# A minibinder on the surface of RsmG

The binder covers a largely nonpolar surface of 16S rRNA (guanine(527)-N(7))-methyltransferase RsmG from Alphaproteobacteria. Helices supply aromatic and aliphatic side chains, with strands and loops alongside and charged groups among them. All structures and binding effects described here are computed; none is measured.

Target sequence: MLAGKTPSIMDVGSGAGFPGLVLAIMTDCPVTLVESDQKKSIFLQTVIRECGLQATVLTQRVEALDRQDVDLITARALAPVDRLLALLDRQLAPSDQNGPMRCLFLKGQSVHEELTCLDDRPHISWQLHPSLTNPHAFVLDLTVQTE

Starting binder, 94 residues: DDDDDDDDDDDDEDKKSLIILAAQAILEVAPLKPYFFGDYGSEDAKDFVEFFPESKDFEFDDAEDAKKFLKKLIKHWKDKKIKKKLKKLLKILQ

Modelled complex:
Amino acid sequence: MLAGKTPSIMDVGSGAGFPGLVLAIMTDCPVTLVESDQKKSIFLQTVIRECGLQATVLTQRVEALDRQDVDLITARALAPVDRLLALLDRQLAPSDQNGPMRCLFLKGQSVHEELTCLDDRPHISWQLHPSLTNPHAFVLDLTVQTE
Amino acid sequence: DDDDDDDDDDDDEDKKSLIILAAQAILEVAPLKPYFFGDYGSEDAKDFVEFFPESKDFEFDDAEDAKKFLKKLIKHWKDKKIKKKLKKLLKILQ
Repeated sequence: MLAGKTPSIMDVGSGAGFPGLVLAIMTDCPVTLVESDQKKSIFLQTVIRECGLQATVLTQRVEALDRQDVDLITARALAPVDRLLALLDRQLAPSDQNGPMRCLFLKGQSVHEELTCLDDRPHISWQLHPSLTNPHAFVLDLTVQTE
Repeated sequence: DDDDDDDDDDDDEDKKSLIILAAQAILEVAPLKPYFFGDYGSEDAKDFVEFFPESKDFEFDDAEDAKKFLKKLIKHWKDKKIKKKLKKLLKILQ
């Protein structure tokens, strides 16, 4: 009987590494922060060092990043779902060589109108959860299957 | 008068944006914790929700409000390792 595994997380965040830094503070999960701005990357590295966090920073555009070996992608999604999926195309691409990828996207109420983009993508399963702390926010729980 | 009390216009504006984002991200993390471990009854998630009941304003437009939230959260939080890390984060953001 295996104990529950602490998932490794890649956070493609809203410019300042949040929620990824907060996940690294409040959980035992290792976090990879993807941030293309070098000044913001240096700030993230400072926080990681000063707070003693199990996290690393990749200073790179996510759309150009080779698929990472992580269990979970998180994002505070300020873009519509279809655009966010396009940014993550390399991370989510189905193939014989890649397992499924799970995403947790933090969305506002606009998500209800954005979900129609998933109707034509049968390899994506999803579930929408209301936020525990904000009645106007949602967690889009999405898995891209291998095919 | 006292030139040492000049407002820190450029650096303070960046830190004000970051402290708002940090406070917002903390409010958003509580709903994620059950999905990481499959434990939807996690005591950490329940304690966080009980600290901020349902009719709260969940968006911060003002860095001072975000800072007040972070100070309250740090004071409330029971896990010493997390509390220490949150204190260090707040110190960096001030």

The binder's first helix runs across target Phe18, Val22 and Leu23, while its fourth meets target Ile25 and Val47. Each mutant is built on and compared with the incumbent, the best design so far. Residues belong to the binder unless marked as the target's.

## p.Ala25Val + p.Leu27His + p.Phe36Glu + p.Phe58Glu

This mutant is predicted to weaken binding greatly, and it has no reliable placement. In the starting design, Phe36 rests against target Leu23 and Leu104, and Ala25 against target Phe18. A carboxylate beside those leucines is plausibly costly, though the mutations cannot be judged separately.

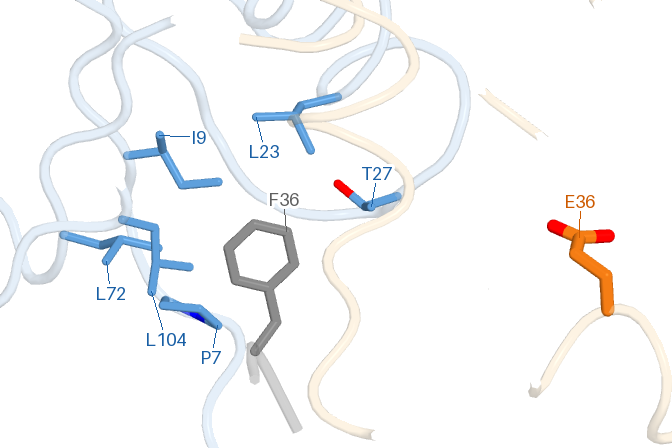
The p.Phe36Glu mutation, overlaid on the earlier pose near target Leu23 and Leu104, with the old side chain gray, the new one orange and target residues blue. In every panel, a dashed line is a polar contact in that particular model; only those that persist from model to model count as bonds in the text.

## p.Leu18Ile + p.Ala22Trp + p.Pro31Asp + p.Phe37Leu

Together these mutations are predicted to impair binding. The binder adopts a different pose, in which Trp22 reaches beyond target Phe18 to Pro19 and Leu106. Ile18, however, loses target Phe43, and Leu37 trades target Pro7 and Cys29 for Met26 and Thr27, with a backbone hydrogen bond to the methionine.

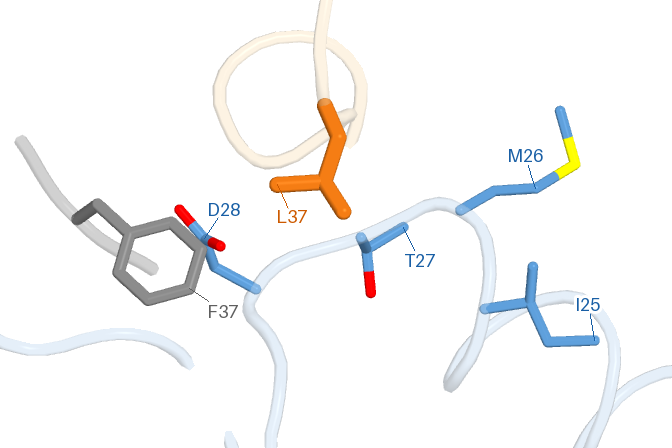
The p.Phe37Leu mutation near target Met26 and Thr27, with the old binder overlaid on the new pose.

## p.Glu28Asp + p.Phe36Tyr + p.Leu73Phe + p.Lys85Ser

This combination is predicted to strengthen binding and becomes the incumbent. In the first helix, the shorter Asp28 keeps the salt bridge to target Arg76 and adds contact with target Leu106. Tyr36 lies against target Arg102, a plausible partner for a polar ring. Phe73 reaches target Met26 from the third helix, which leucine did not steadily do, and Ser85 stays against target Ile25. The credit cannot be divided.

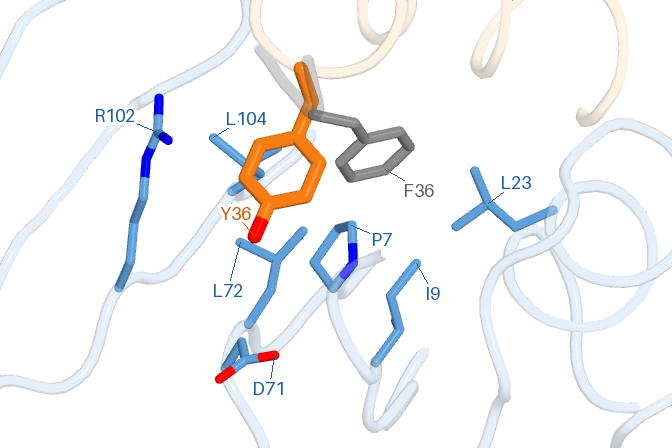
The p.Phe36Tyr mutation among target Leu23, Leu72, Arg102 and Leu104.

## p.Leu18Thr + p.Ile26Tyr + p.Tyr36Leu + p.Phe58Trp

Here the changes are predicted to impair binding severely. Thr18 gives up target Phe43, Leu36 leaves target Arg102 and only grazes its nonpolar neighbours, and Trp58 has little hold on the loop at target Asn134. Smaller side chains at 18 and 36 may leave their sites underfilled.

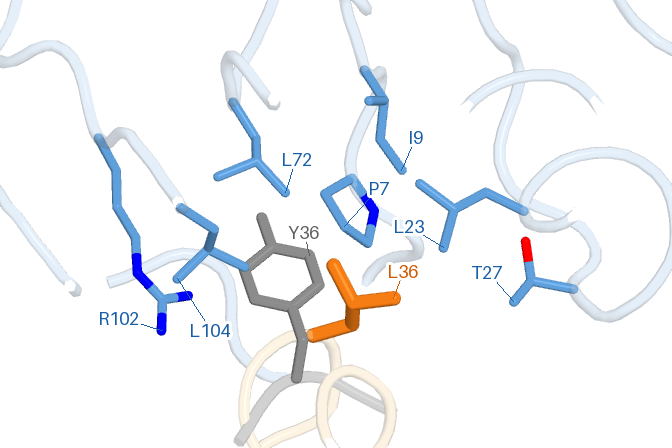
The p.Tyr36Leu mutation near target Leu72, Arg102 and Leu104.

## p.Leu18Glu + p.Gln24Leu + p.Tyr35Ile + p.Glu59Pro

The set is predicted to weaken binding sharply, leaving the pose uncertain. Glu18 puts charge where leucine met target Phe43, a possible cause. The other replaced residues had little or no target contact, with Gln24 just brushing target Arg76.

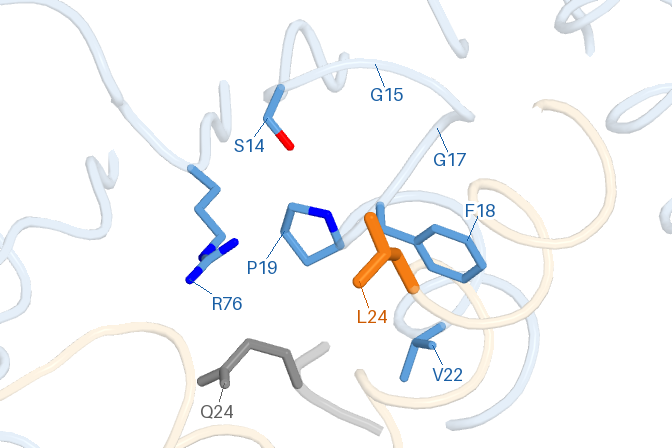
The p.Gln24Leu mutation, overlaid on the earlier pose near target Phe18, Pro19 and Arg76.

## p.Leu21Ile + p.Phe37Leu + p.Ser55Tyr + p.Lys88Asn

These substitutions are predicted to weaken binding. Phe37 spans target Ile9, Leu23, Thr27 and Cys29, whereas Leu37 retains only the threonine, suggesting that this site suits a broad ring. Ile21 still meets target Phe18, but nearby Ala25 loses target Pro19 and Val22. New backbone hydrogen bonds elsewhere apparently do not compensate.

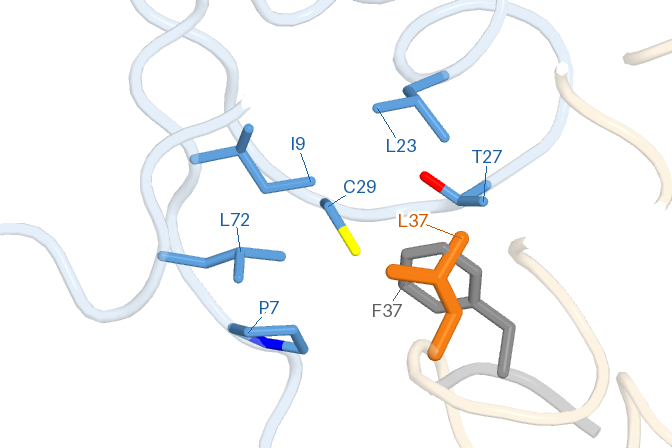
The p.Phe37Leu mutation near target Ile9, Leu23, Thr27 and Cys29.

## p.Val29Phe + p.Tyr35Leu + p.Ser55Leu + p.Ser85Trp

Relative to the incumbent, this mutant is predicted to impair binding greatly. Val29 sits against target Val22 and Leu23; the larger Phe29 leaves the valine and reaches target Pro19 and Leu106. Trp85 adds bulk beside target Ile25. The pose shifts, perhaps to accommodate these rings, and Leu89 loses target Val47.

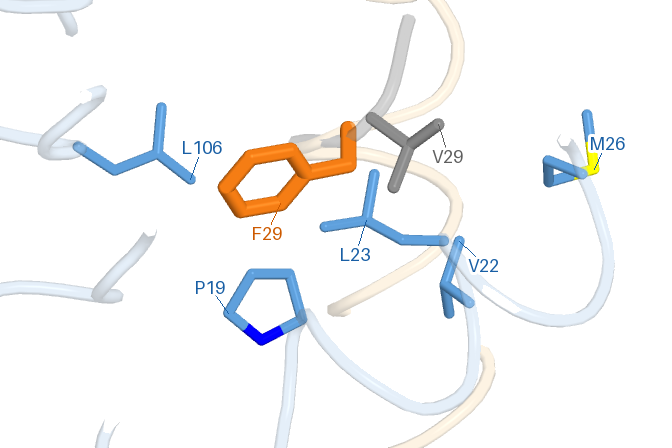
The p.Val29Phe mutation among target Pro19, Val22, Leu23 and Leu106.

## p.Ala22Ile + p.Leu32Ile + p.Lys56Gly + p.Lys88Glu

The mutations are predicted to weaken binding substantially, and no dependable pose emerges. Ala22 and Leu32 had faced target Phe18 and Val139, respectively. Isoleucine branches close to the backbone and may fit poorly in these helical positions, while Glu88 brings negative charge near target Glu50.

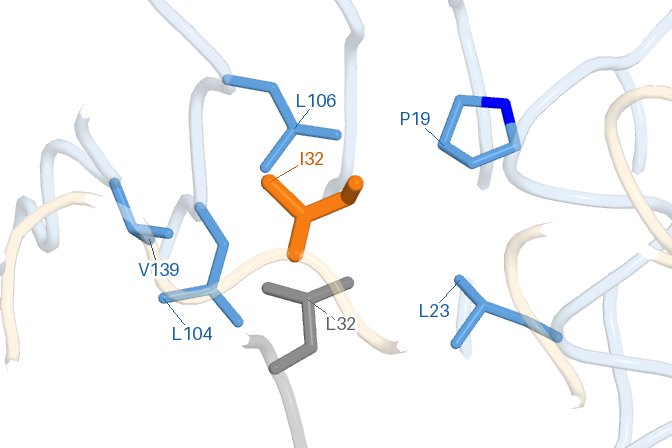
The p.Leu32Ile mutation, overlaid on the earlier pose near target Leu104, Leu106 and Val139.

## p.Tyr36Lys + p.Phe48His

This pair is predicted to impair binding. Tyr36 lay against target Arg102 and Phe48 against target Thr133, but neither replacement holds a contact. Lysine may be repelled by the arginine. The pose shifts, and the salt bridge between Asp28 and target Arg76 disappears.

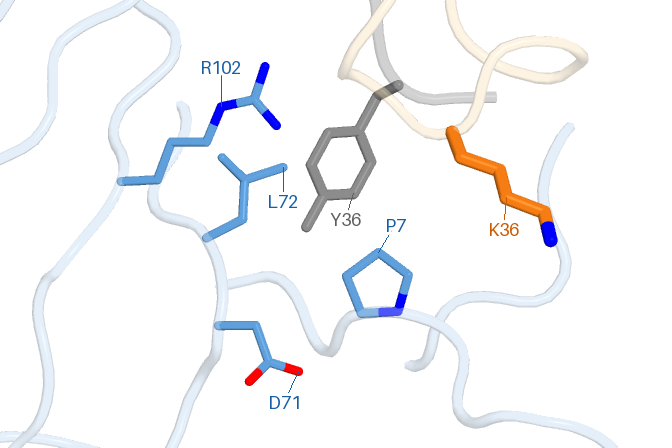
The p.Tyr36Lys mutation near target Pro7, Asp71, Leu72 and Arg102.

## p.Ala45Asp + p.Lys56Asn + p.Glu59Gln + p.Leu89Met

As a group, these are predicted to weaken binding greatly. In a different pose, Asp45 forms a salt bridge with target Arg83, and Met89 exchanges target Ile25 for Phe18, Leu21 and Phe43. These attractive-looking contacts do not explain the outcome.

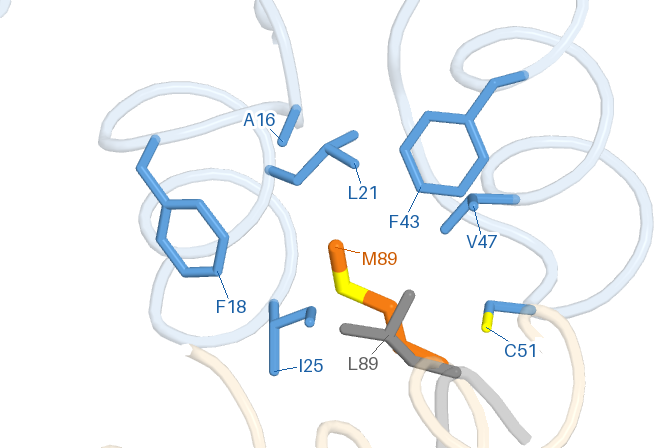
The p.Leu89Met mutation among target Phe18, Leu21, Ile25, Phe43 and Val47.

## p.Pro31Leu + p.Tyr35Ile + p.Ala45Gln + p.Pro53Lys

This mutant is predicted to improve binding and replaces the incumbent. Leu31 keeps target Ser131 and adds Val139, and removing proline may also steady the first helix. Where Tyr35 made only glancing contact, Ile35 settles against target Leu104, His129 and Val139, so aliphatic side chains appear to suit these strands. Gln45 and Lys53 make little or no contact. The same Ile35 fared badly alongside Glu18, showing how companions can obscure a mutation's effect.

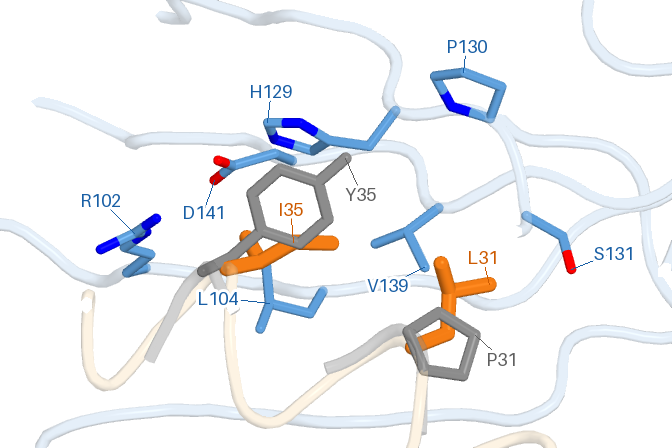
The p.Tyr35Ile and p.Pro31Leu mutations near target Leu104, His129, Ser131 and Val139.

## p.Ile26Leu + p.Lys56Glu + p.Phe73Arg + p.Leu89Phe

The combination is predicted to impair binding severely. Phe89 adds target Phe18 and Val47, and Leu26 engages target Met26. Yet Arg73 abandons that methionine, as does Phe48. Losing aromatic cover over its nonpolar side chain may outweigh the gains.

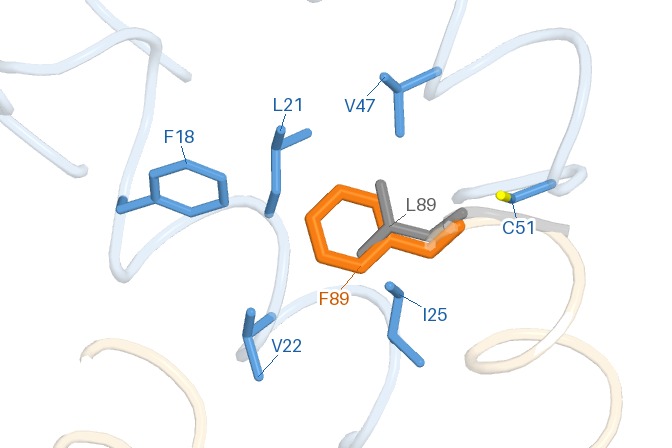
The p.Leu89Phe mutation near target Phe18, Ile25 and Val47.

## p.Asp14Arg + p.Ala22Phe

Together, the two are predicted to strengthen binding, and both are carried forward. Phe22 extends alanine's contact with target Phe18 to include Val22, and Leu89 also gains target Phe18. Arg14 merely skims target Phe43, where aspartate had no steady contact. Fuller nonpolar packing is a plausible explanation, although neither mutation is isolated and the earlier Trp22 mutant cautions against bulk alone.

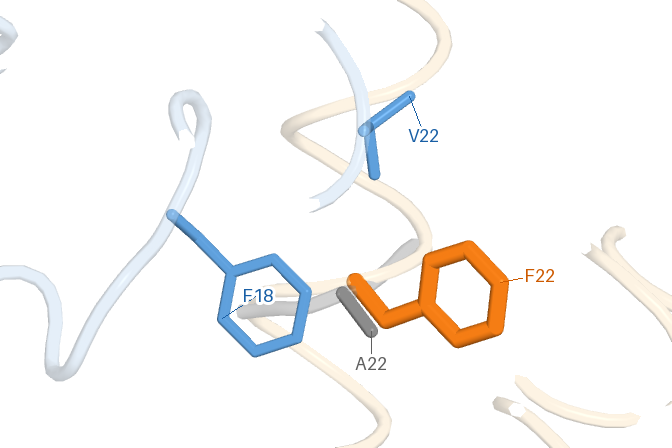
The p.Ala22Phe mutation beside target Phe18 and Val22.

## p.Leu21Ile + p.Leu32Met

These conservative changes are predicted to weaken binding. Ile21 keeps target Phe18 but loses Gly15, while Met32 gains target Pro19 and Thr74 and loses Val139. Asp28 no longer bridges to target Arg76, suggesting that small changes in shape disturb neighbours along the helix.

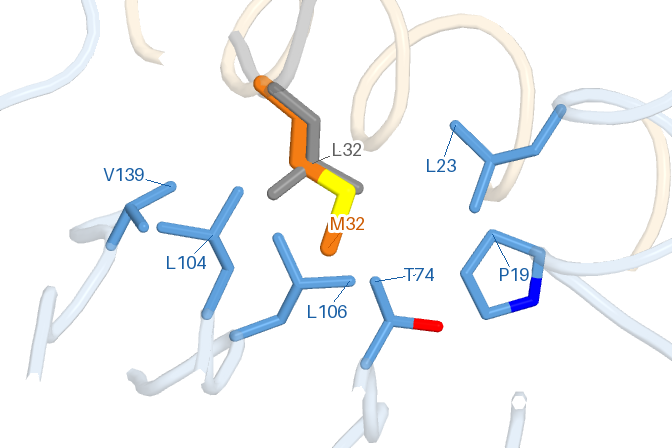
The p.Leu32Met mutation among target Pro19, Leu23, Thr74, Leu104, Leu106 and Val139.

## p.Asp28Asn + p.Leu86Trp

The pair is predicted to impair binding greatly. Neutral Asn28 keeps target Leu106 but loses Pro19 and the salt bridge to Arg76, which suggests that the charge matters. Trp86 spreads from target Ile25 onto Val22 and Met26, possibly displacing Phe73, which loses the methionine.

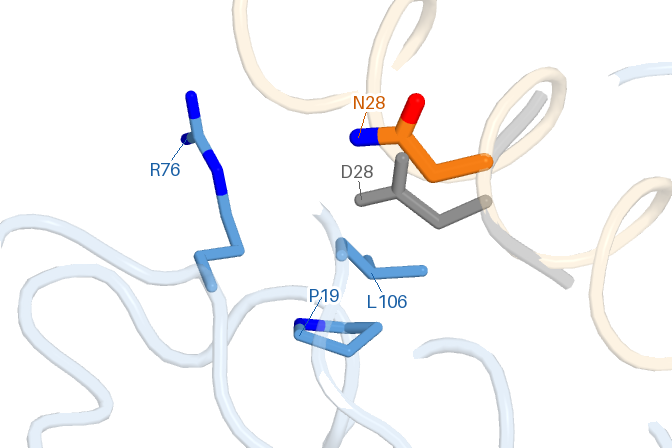
The p.Asp28Asn mutation near target Pro19, Arg76 and Leu106.

## p.Ile82Trp + p.Lys88His

This mutant is predicted to weaken binding. His88 keeps target Cys51 and adds a hydrogen bond to the backbone of target Glu50. Trp82 meets target Ile25 and Met26, just as isoleucine did, but Trp77 loses the methionine, perhaps through crowding.

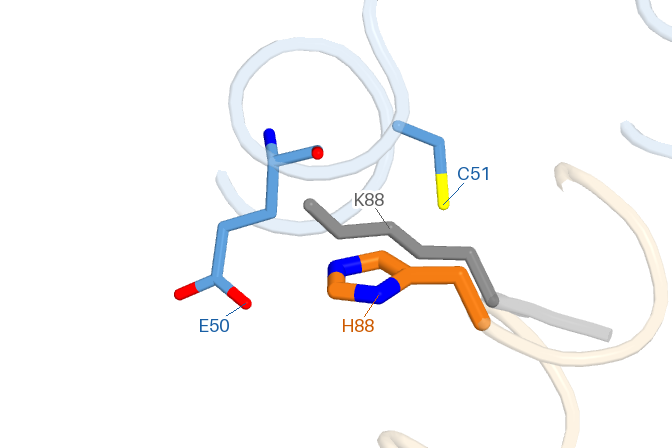
The p.Lys88His mutation beside target Glu50 and Cys51.

## What the target wants from a binder

The best design is the p.Asp14Arg + p.Ala22Phe mutant, which also carries the sets that introduced Asp28 and Leu31. It is predicted to bind far more strongly than the starting design, with a confidently modelled interface.

Final sequence: DDDDDDDDDDDDERKKSLIILFAQAILDVALLKPIYFGDYGSEDQKDFVEFFKESKDFEFDDAEDAKKFLKKFIKHWKDKKIKKSLKKLLKILQ

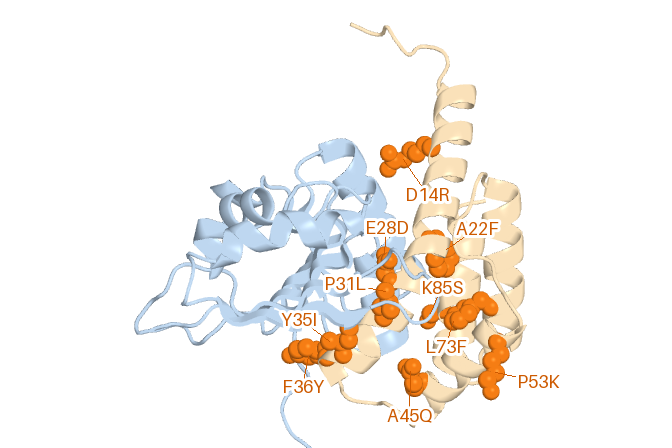
The final complex, with the target pale blue, the binder pale orange and side chains that differ from the start as orange spheres.

Because mutations came in groups, individual preferences remain inferences. The predictions favor a mostly nonpolar first helix: Leu18 against target Phe43; Leu21, Phe22 and small Ala25 around target Phe18; Val29 against target Val22 and Leu23; and Leu31, Leu32 and Ile35 around target Val139. Position 28 appears to need an acid facing target Arg76, and positions 36 and 37 aromatic rings near target Pro7.

Elsewhere, the predictions favor aromatic Phe48, Phe73 and Trp77 over target Met26, with aliphatic Ile82, Leu86 and Leu89 against target Ile25. They disfavor mutants that place charge at 18, 36 or 73, neutralize 28, shrink the ring at 37, reshape the leucines at 21 or 32, or add bulky rings at 29, 82, 85, 86 or 89.